# Designing a minibinder against a DUF551 domain-containing protein

Target sequence: MKLTNEQIKAKYPETAQRLIGERRVLRRLLNAIRGSGYTFRINNGEDFECDFTQDVVTGMDACMATDEDHVVVYRARPDDGTYERIGKFWLVYGNSPEEVIADYSALQSLESMFSRWFDEATEGE

Starting minibinder: MLTATLEYGRRLDLELVKRKLEEIQNDVRVDGNTATFTRRFPKRAPVVVEFTNEGSSVRVTLRGTSEVTREDLERNRRFAERQVRAALAAQ

Folding the sequences together gives this model.
């Protein structure tokens, strides 16, 4: 979604508070992934809406075109820089900010890190 | 048991759908004219999605227990529609 909070309030006045809160959780999640040095792609159930990126703006723009998204998370292999999938988040919109992250999965050794990202993204929601 | 059924006037390339779904969905099984997978989330009842080729068309069936909410059934129906439309466009 390529809208600012001001544009959301103008275009969707009845749902603006929920949409802004959902975007806040999403932004926190993507920042946590990027801040830990990992890469993501966004898939809306049809195809990938953005290529491999650490750019939070790119990720935010690729999300929320439909009622659910998948944030697929990767790390670069040290040998050749290709990407290894390390986990994903299932996102569901349209309920409340604290319900945006519906589930996640990760490689067993990284489960506590994904749990921390979940907690950071939903803190205060 | 809750169900929803949709039909599209073209056959679906089920192996293409399986390859695309495996990027984000586990346990996609293709058996003859049918592709099947289960949408599972914590705190939500699972929904079974099935794509069945019949003649020149594909039927989409979503099934769940009475614990499936109407909103979750509709969300999973929209997900399945996106998969069908994407696969048909790519064929």
């Amino acid at each position: 979604m390529k809208l600012t909070n001001e544009q959301i309030k103008a275009k969707y006045p009845e749902t603006a508070q929920r949409l802004i809160g959902e975007r806040r959780v999403l932004r926190r999640l993507l920042n946590a992934i990027r801040g830990s040095g990992y890469t993501f792609r966004i898939n809306n159930g049809e195809d990938f809406e953005c290529d491999f990126t650490q750019d939070v703006v790119t990720g935010m723009d690729a999300c929320m075109a439909t009622d659910e998204d998948h944030v697929v998370v990767y790390r670069a292999r040290p040998d050749d820089g290709t990407y290894e999938r390390i986990g994903k988040f299932w996102l569901v919109y349209g309920n409340s900010p604290e319900e945006v992250i519906a589930d996640y999965s990760a490689l067993q050794s990284l489960e506590s890190m994904f749990s921390r990202w979940f907690d950071e993204a939903t803190e205060g929601e | 048991m809750l169900t929803a059924t949709l039909e599209y006037g073209r056959r679906l390339d089920l192996e293409l759908v399986k390859r695309k779904l495996e990027e984000i969905q586990n346990d996609v099984r293709v058996d003859g004219n049918t592709a099947t997978f289960t949408r599972r989330f914590p705190k939500r009842a699972p929904v079974v999605v099935e794509f069945t080729n019949e003649g020149s068309s594909v039927r989409v069936t979503l099934r769940g227990t009475s614990e499936v909410t109407r909103e979750d059934l509709e969300r999973n129906r929209r997900f399945a529609e996106r998969q069908v439309r994407a696969a048909l466009a790519a064929q």

All structures and binding effects described here come from computation rather than measurement.

## Step 1: Arg44→Tyr

Given Arg44→Tyr, the variant is expected to far surpass the starting design in binding the target. In this binder loop, arginine only grazes the target's Val92, Asn95, Glu99 and Ala102. Tyrosine settles against Trp90 and Val92 on a target strand and hydrogen-bonds to Asn95. The likely explanation is that its ring covers nonpolar surface while its hydroxyl can satisfy a polar neighbor. This variant becomes the parent, the design on which later substitutions are made.

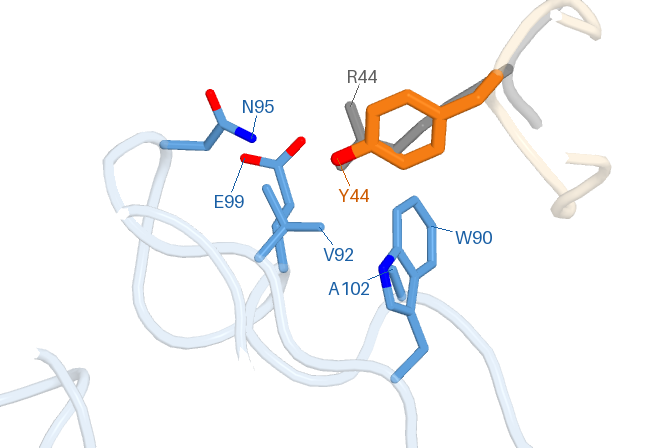
Arg44→Tyr near the target's Trp90, Val92 and Asn95, with the old side chain gray, the new one orange and target residues blue. In every panel, a dashed line is a polar contact in that particular model; the text counts only contacts that most of the models share.

## Step 2: Ile24→Leu/Arg40→Met/Arg85→Trp

The binder receives Ile24→Leu/Arg40→Met/Arg85→Trp, and the predicted outcome is a steep decline in binding. No reliable complex emerges. In the parent, Ile24 of helix 1 rests against the target's Asn43 and His70, and its backbone hydrogen-bonds to Lys88. The binder's loop residue Arg40 only brushes target Asp103, and its Arg85, in helix 2, has no consistent partner. Leucine's different branching might fit poorly, but no substitution can be singled out. The parent stays.

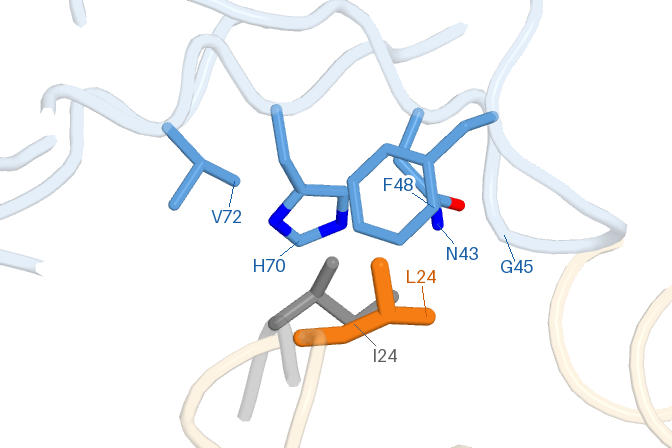
Ile24→Leu near the target's Asn43, Phe48 and His70, with the variant laid onto the earlier design's pose.

## Step 3: Glu22→Trp/Tyr44→Ile/Arg75→His

The Glu22→Trp/Tyr44→Ile/Arg75→His variant is predicted to bind the target far worse, and its placement is uncertain. Binder Glu22, in helix 1, has little contact to lose, but isoleucine lacks Tyr44's ring and hydroxyl. In helix 2, Arg75 forms a salt bridge with target Glu68 and lies along Asp67, Trp90 and Val92; histidine is shorter and mostly uncharged. Either loss could matter, and none of the substitutions is kept.

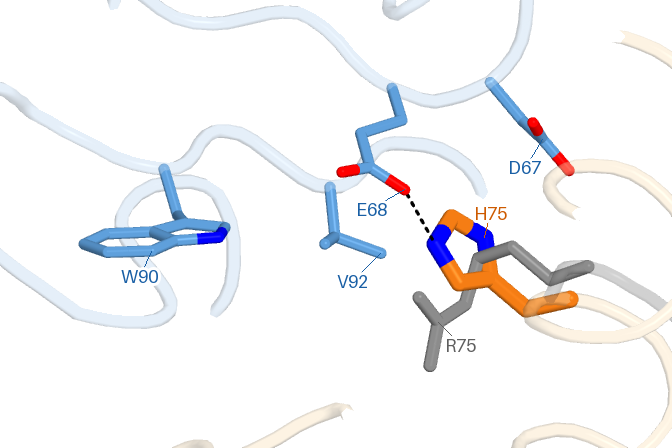
Arg75→His beside the target's Asp67, Glu68, Trp90 and Val92.

## Step 4: Glu22→Ala/Arg75→Asp/Arg78→Gln

Our calculations indicate that Glu22→Ala/Arg75→Asp/Arg78→Gln strongly disfavors complex formation, leaving no dependable binding mode. Helix 2 of the parent pairs Arg75 with target Glu68 and Arg78 with target Asp67. Glutamine removes a positive charge, and aspartate brings a negative one toward this acidic patch. Lost charge complementarity is a reasonable explanation, although Glu22 changes too. The parent is retained.

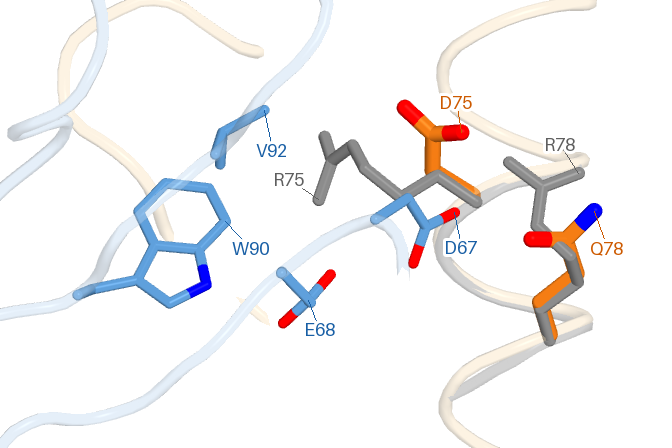
Arg75→Asp/Arg78→Gln near the target's Asp67 and Glu68, with the variant laid onto the earlier design's pose.

## Step 5: Gln83→Phe

The modelled interface after Gln83→Phe is plausibly more stable. In helix 2, glutamine hydrogen-bonds to the backbone of the target's loop residue Gly45, which phenylalanine only skims, so the local contacts do not explain the gain. Elsewhere, the binder's loop residue Gln25 comes to rest against target Gly87 and Lys88 and hydrogen-bonds to the Gly87 backbone. The benefit may therefore come from a shift in how the binder sits. Phe83 joins Tyr44 in the new parent.

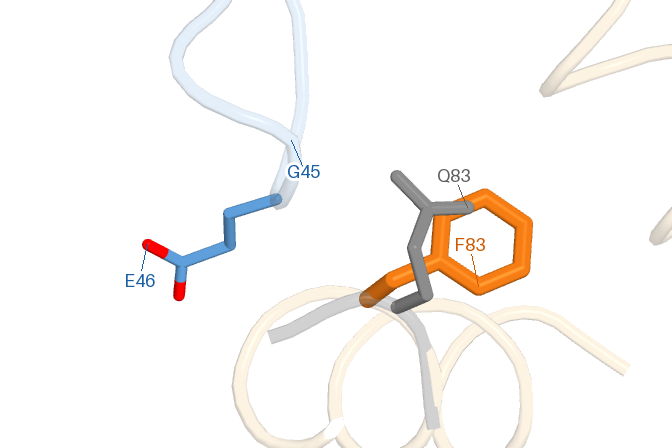
Gln83→Phe beside the target's Gly45 and Glu46.

## Step 6: Glu23→Asp

The predicted outcome of Glu23→Asp for engagement of the target is essentially no change. Both side chains lie against target Phe48 from helix 1, although binder Phe79 loses contact with target His70 in the variant. The position apparently tolerates a shorter side chain of the same charge. The parent keeps Glu23.

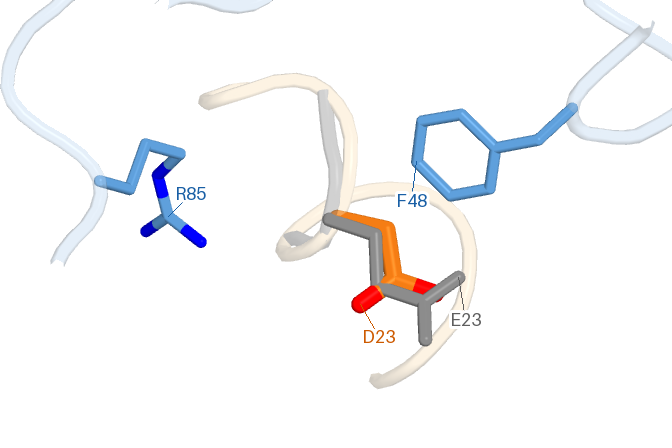
Glu23→Asp with the target's Phe48 and Arg85.

## Step 7: Arg40→Phe

Given Arg40→Phe, the variant is expected to fall far short of the parent in binding, and no trustworthy complex is obtained. Arg40 makes only glancing contact with the target's Trp90 and Asp103, which does not explain so large an effect. It may support the loop's shape or add useful positive charge near an acidic surface. This substitution alone could also account for the result of step 2. Arg40 remains.

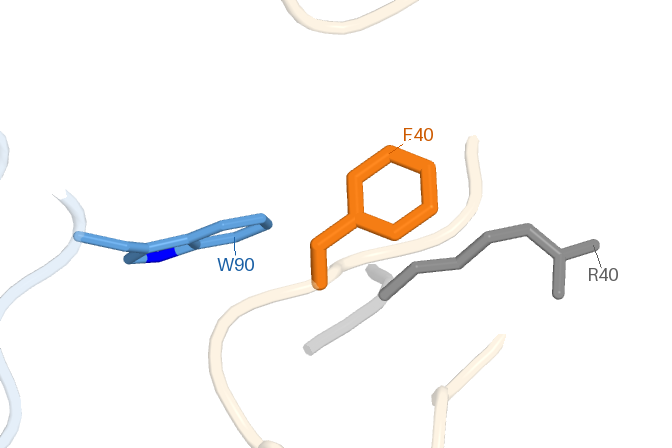
Arg40→Phe near the target's Trp90, with the variant laid onto the earlier design's pose.

## Step 8: Gln25→Tyr

With Gln25→Tyr in the binder, the computed outcome is a large decline in binding. Glutamine lies along the target's Arg85, Gly87 and Lys88, hydrogen-bonding to Ser105 and the Gly87 backbone. Tyrosine gives these up for faint contact with target His70 and Trp90. Binder Arg75 and Phe79 also lose contacts, and gains elsewhere, including a salt bridge from Lys20 to target Asp47, do not compensate. A slender amide probably fits this strand better than a bulky ring. The parent is unchanged.

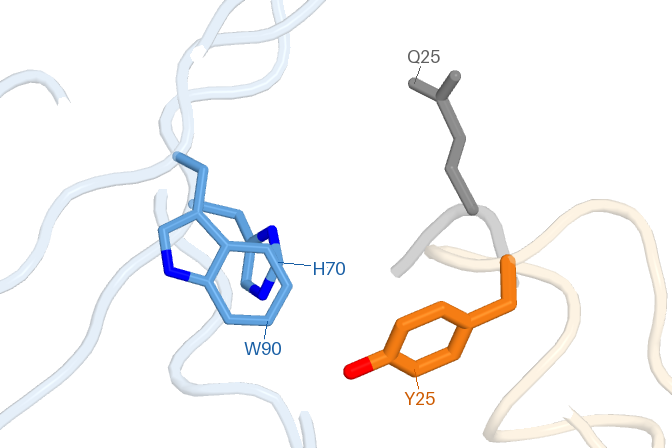
Gln25→Tyr near the target's His70 and Trp90, with the old binder laid onto the new pose.

## Step 9: Glu23→Met

The Glu23→Met variant is predicted to bind much worse. Methionine still meets target Phe48 and adds a backbone hydrogen bond to target Arg85, but binder Gln25 loses its hold on target Gly87 and Lys88. Since aspartate is tolerated here, negative charge may help position this end of helix 1, despite the aromatic neighbor. The substitution is dropped.

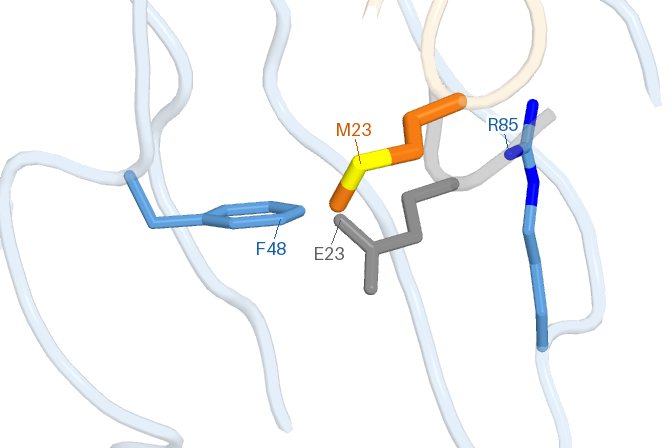
Glu23→Met with the target's Phe48 and Arg85.

## Step 10: Arg39→Met

Calculations indicate that Arg39→Met weighs heavily against complex formation, with no well-defined docking. From the binder's third strand, Arg39 forms a salt bridge with target Glu68. Methionine is also long and flexible but has no charge, which suggests that the ion pair is what matters. The parent keeps its arginine.

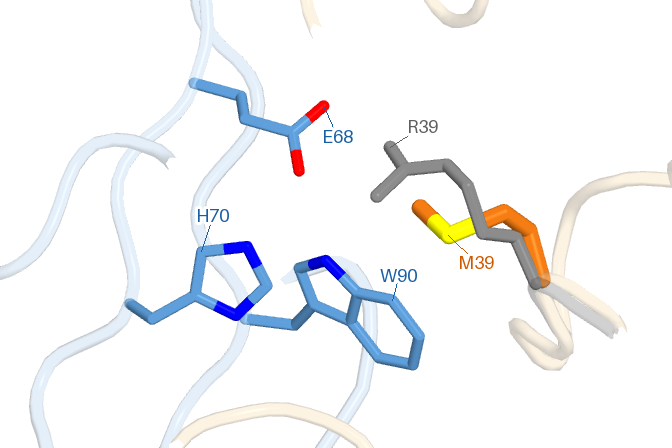
Arg39→Met near the target's Glu68, His70 and Trp90, with the variant laid onto the earlier design's pose.

## Step 11: Lys20→Phe/Glu22→Trp/Arg40→Glu

After Lys20→Phe/Glu22→Trp/Arg40→Glu, the modelled interface is plausibly much less stable. In helix 1, Phe20 loses lysine's slight contact with target Glu46, and Trp22 loses the backbone hydrogen bond that Glu22 now makes to target Arg85. Glu40 brings a like charge near target Asp103. Binder Glu23 gains a hydrogen bond to target Tyr74, but Gln25 leaves target Gly87 and Lys88. The individual effects cannot be separated, and the parent stands.

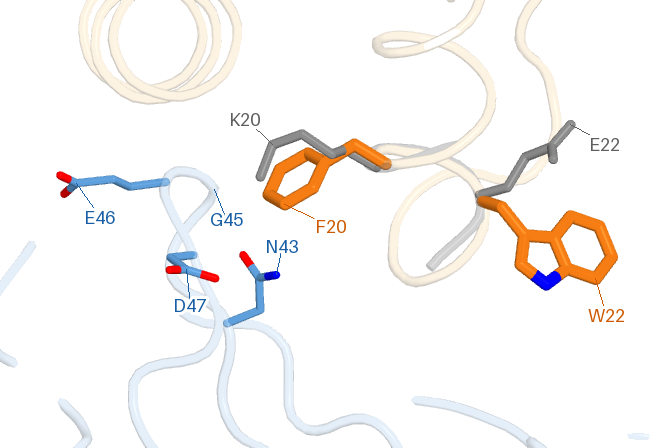
Lys20→Phe/Glu22→Trp near the target's Asn43, Gly45, Glu46 and Asp47.

## Step 12: Pro42→Gly/Arg78→Asn/Ala86→Asn

For target engagement, the predicted outcome of Pro42→Gly/Arg78→Asn/Ala86→Asn is a loss. In the binder loop, Gly42 trades proline's contact with target Asp103 for a backbone hydrogen bond. In helix 2, Asn86 meets target Glu46 as alanine does, but Asn78 gives up the salt bridge to target Asp67. Binder Gln25, Arg75 and Phe79 also shed contacts, while Lys20 pairs with target Asp47. Losing Arg78's charge and loosening the loop are both possible causes. The variant is set aside.

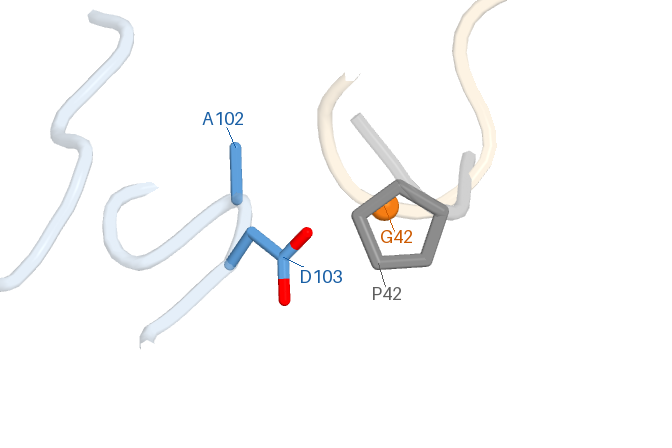
Pro42→Gly beside the target's Ala102 and Asp103.

## Step 13: Glu22→Arg/Ile24→Val/Phe41→Ala

Given Glu22→Arg/Ile24→Val/Phe41→Ala, the variant is expected to bind less well than the parent. Arg22 preserves the backbone hydrogen bond to target Arg85. Val24 keeps most of isoleucine's contacts but no longer reaches target Phe48. In the loop, Ala41 still meets target Trp90 and Asp103 and adds Ala102, though with far less surface than phenylalanine. Binder Gln25 again slips from target Gly87 and Lys88. Smaller side chains may fill the interface less well, but that effect is not isolated. The parent stays.

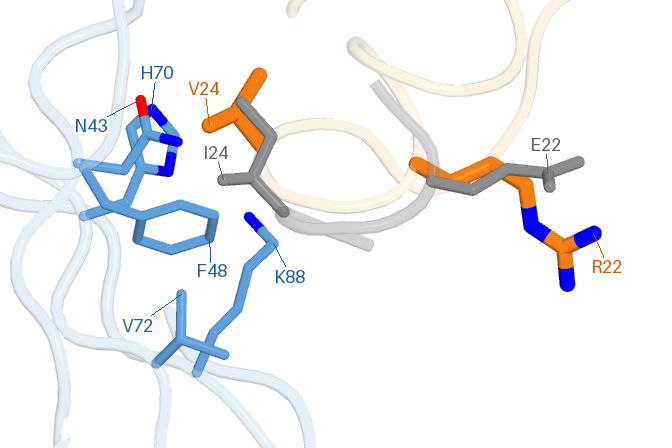
Ile24→Val/Glu22→Arg with the target's Asn43, Phe48, His70 and Lys88.

## Step 14: Phe79→Met

The binder is changed by Phe79→Met, and predicted binding declines sharply. From helix 2, phenylalanine spans the target's Gly45, Glu68 and His70, whereas methionine meets Thr66 and Glu68. Binder Arg82 loses its hydrogen bond to the target's Asn44 backbone, Gln25 leaves target Gly87, and Glu23 approaches the like charge of target Asp47. New polar contacts from helix 1 do not make up the difference. The flat, rigid ring seems to seat the binder in a way that a flexible chain cannot. Phe79 is retained.

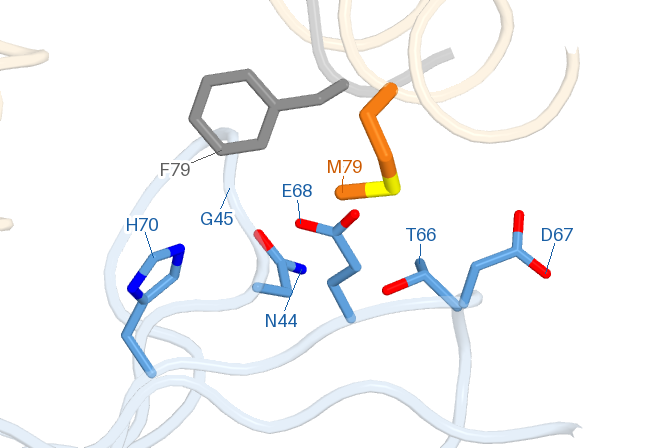
Phe79→Met among the target's Gly45, Thr66, Glu68 and His70.

## Step 15: Arg40→Val/Phe41→Lys/Arg78→Lys

The Arg40→Val/Phe41→Lys/Arg78→Lys variant is computed to bind far worse, with no credible placement on the target. Lys41 puts a charge where a ring meets target Trp90, and Lys78 keeps the charge but alters the group that pairs with target Asp67. Because replacing Arg40 is already costly in step 7, this result says little about either lysine. Nothing is carried forward.

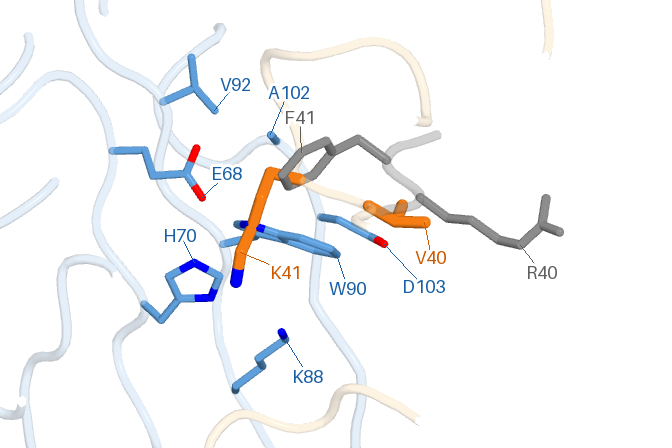
Phe41→Lys/Arg40→Val near the target's Trp90 and Asp103, with the variant laid onto the earlier design's pose.

## Step 16: Lys20→Arg/Pro42→Asn/Lys43→Arg

Our calculations indicate that Lys20→Arg/Pro42→Asn/Lys43→Arg favors complex formation. Arg20 turns a marginal contact with target Glu46 into a hydrogen bond to its backbone. Asn42 keeps proline's contact with target Asp103 and adds a backbone hydrogen bond, as glycine does in step 12. In the same loop, Lys43 only grazes the target's helical Glu98 and Glu99, whereas Arg43 hydrogen-bonds to the Glu98 backbone and lies against Glu99 and Ala102. Binder Phe41 also reaches target Glu68, while Gln25 loses its hydrogen bond to target Gly87. Arginine's reach and hydrogen-bond donors may help, but credit belongs to the set, and all three are kept.

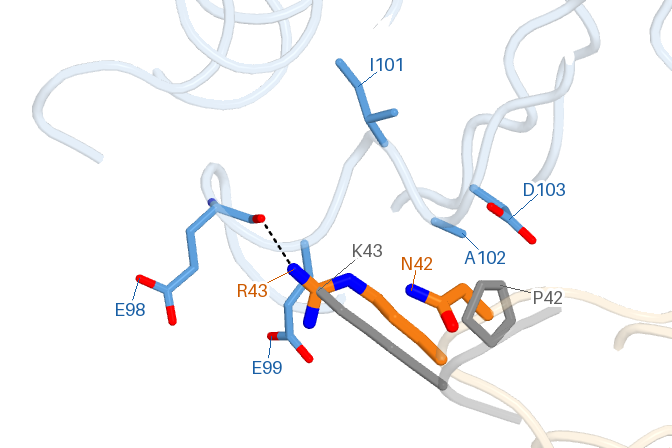
Lys43→Arg/Pro42→Asn beside the target's Glu98, Glu99, Ala102 and Asp103.

## The resulting design

The best design carries Lys20→Arg/Pro42→Asn/Lys43→Arg/Arg44→Tyr/Gln83→Phe. It is predicted to bind far better than the starting design, and its interface is modelled with confidence.

Final sequence: MLTATLEYGRRLDLELVKRRLEEIQNDVRVDGNTATFTRRFNRYAPVVVEFTNEGSSVRVTLRGTSEVTREDLERNRRFAERFVRAALAAQ

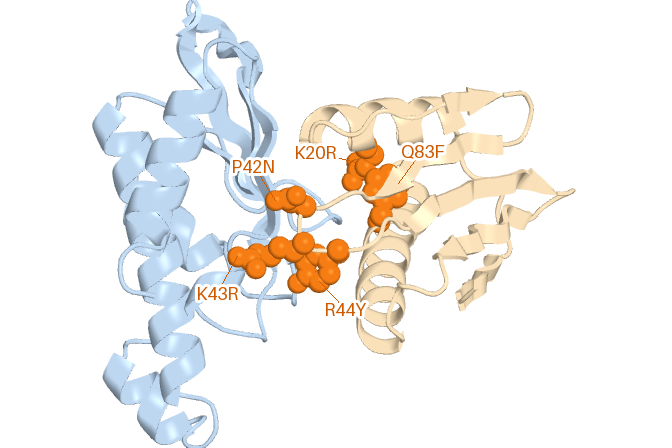
The whole final complex, with the target pale blue, the binder pale orange and side chains that differ from the start as orange spheres.

## What this target wants from a binder

The predictions favor positive charge facing the target's Asp67 and Glu68, supplied by binder Arg39, Arg75, Arg78 and Arg82. Only Arg39 is tested alone, so its case is the clearest.

They also favor aromatic rings at particular binder positions: Tyr44 by the target's Val92 and Asn95, Phe79 across Gly45 and His70, and Phe83 by Gly45, where the benefit may be indirect. With less direct evidence, they support keeping Phe41 against target Trp90 and Ile24 against target Asn43, Phe48 and His70.

Around the edges, the models prefer an acidic residue at binder position 23, glutamine at 25 along the target's Gly87 and Lys88, and the combination of Arg20, Asn42 and Arg43. They argue against removing the central arginines, replacing Arg40 despite its sparse contacts, or assuming that any hydrophobic side chain will help: Met23, Tyr25, Phe40 and Met79 each bring a large predicted loss.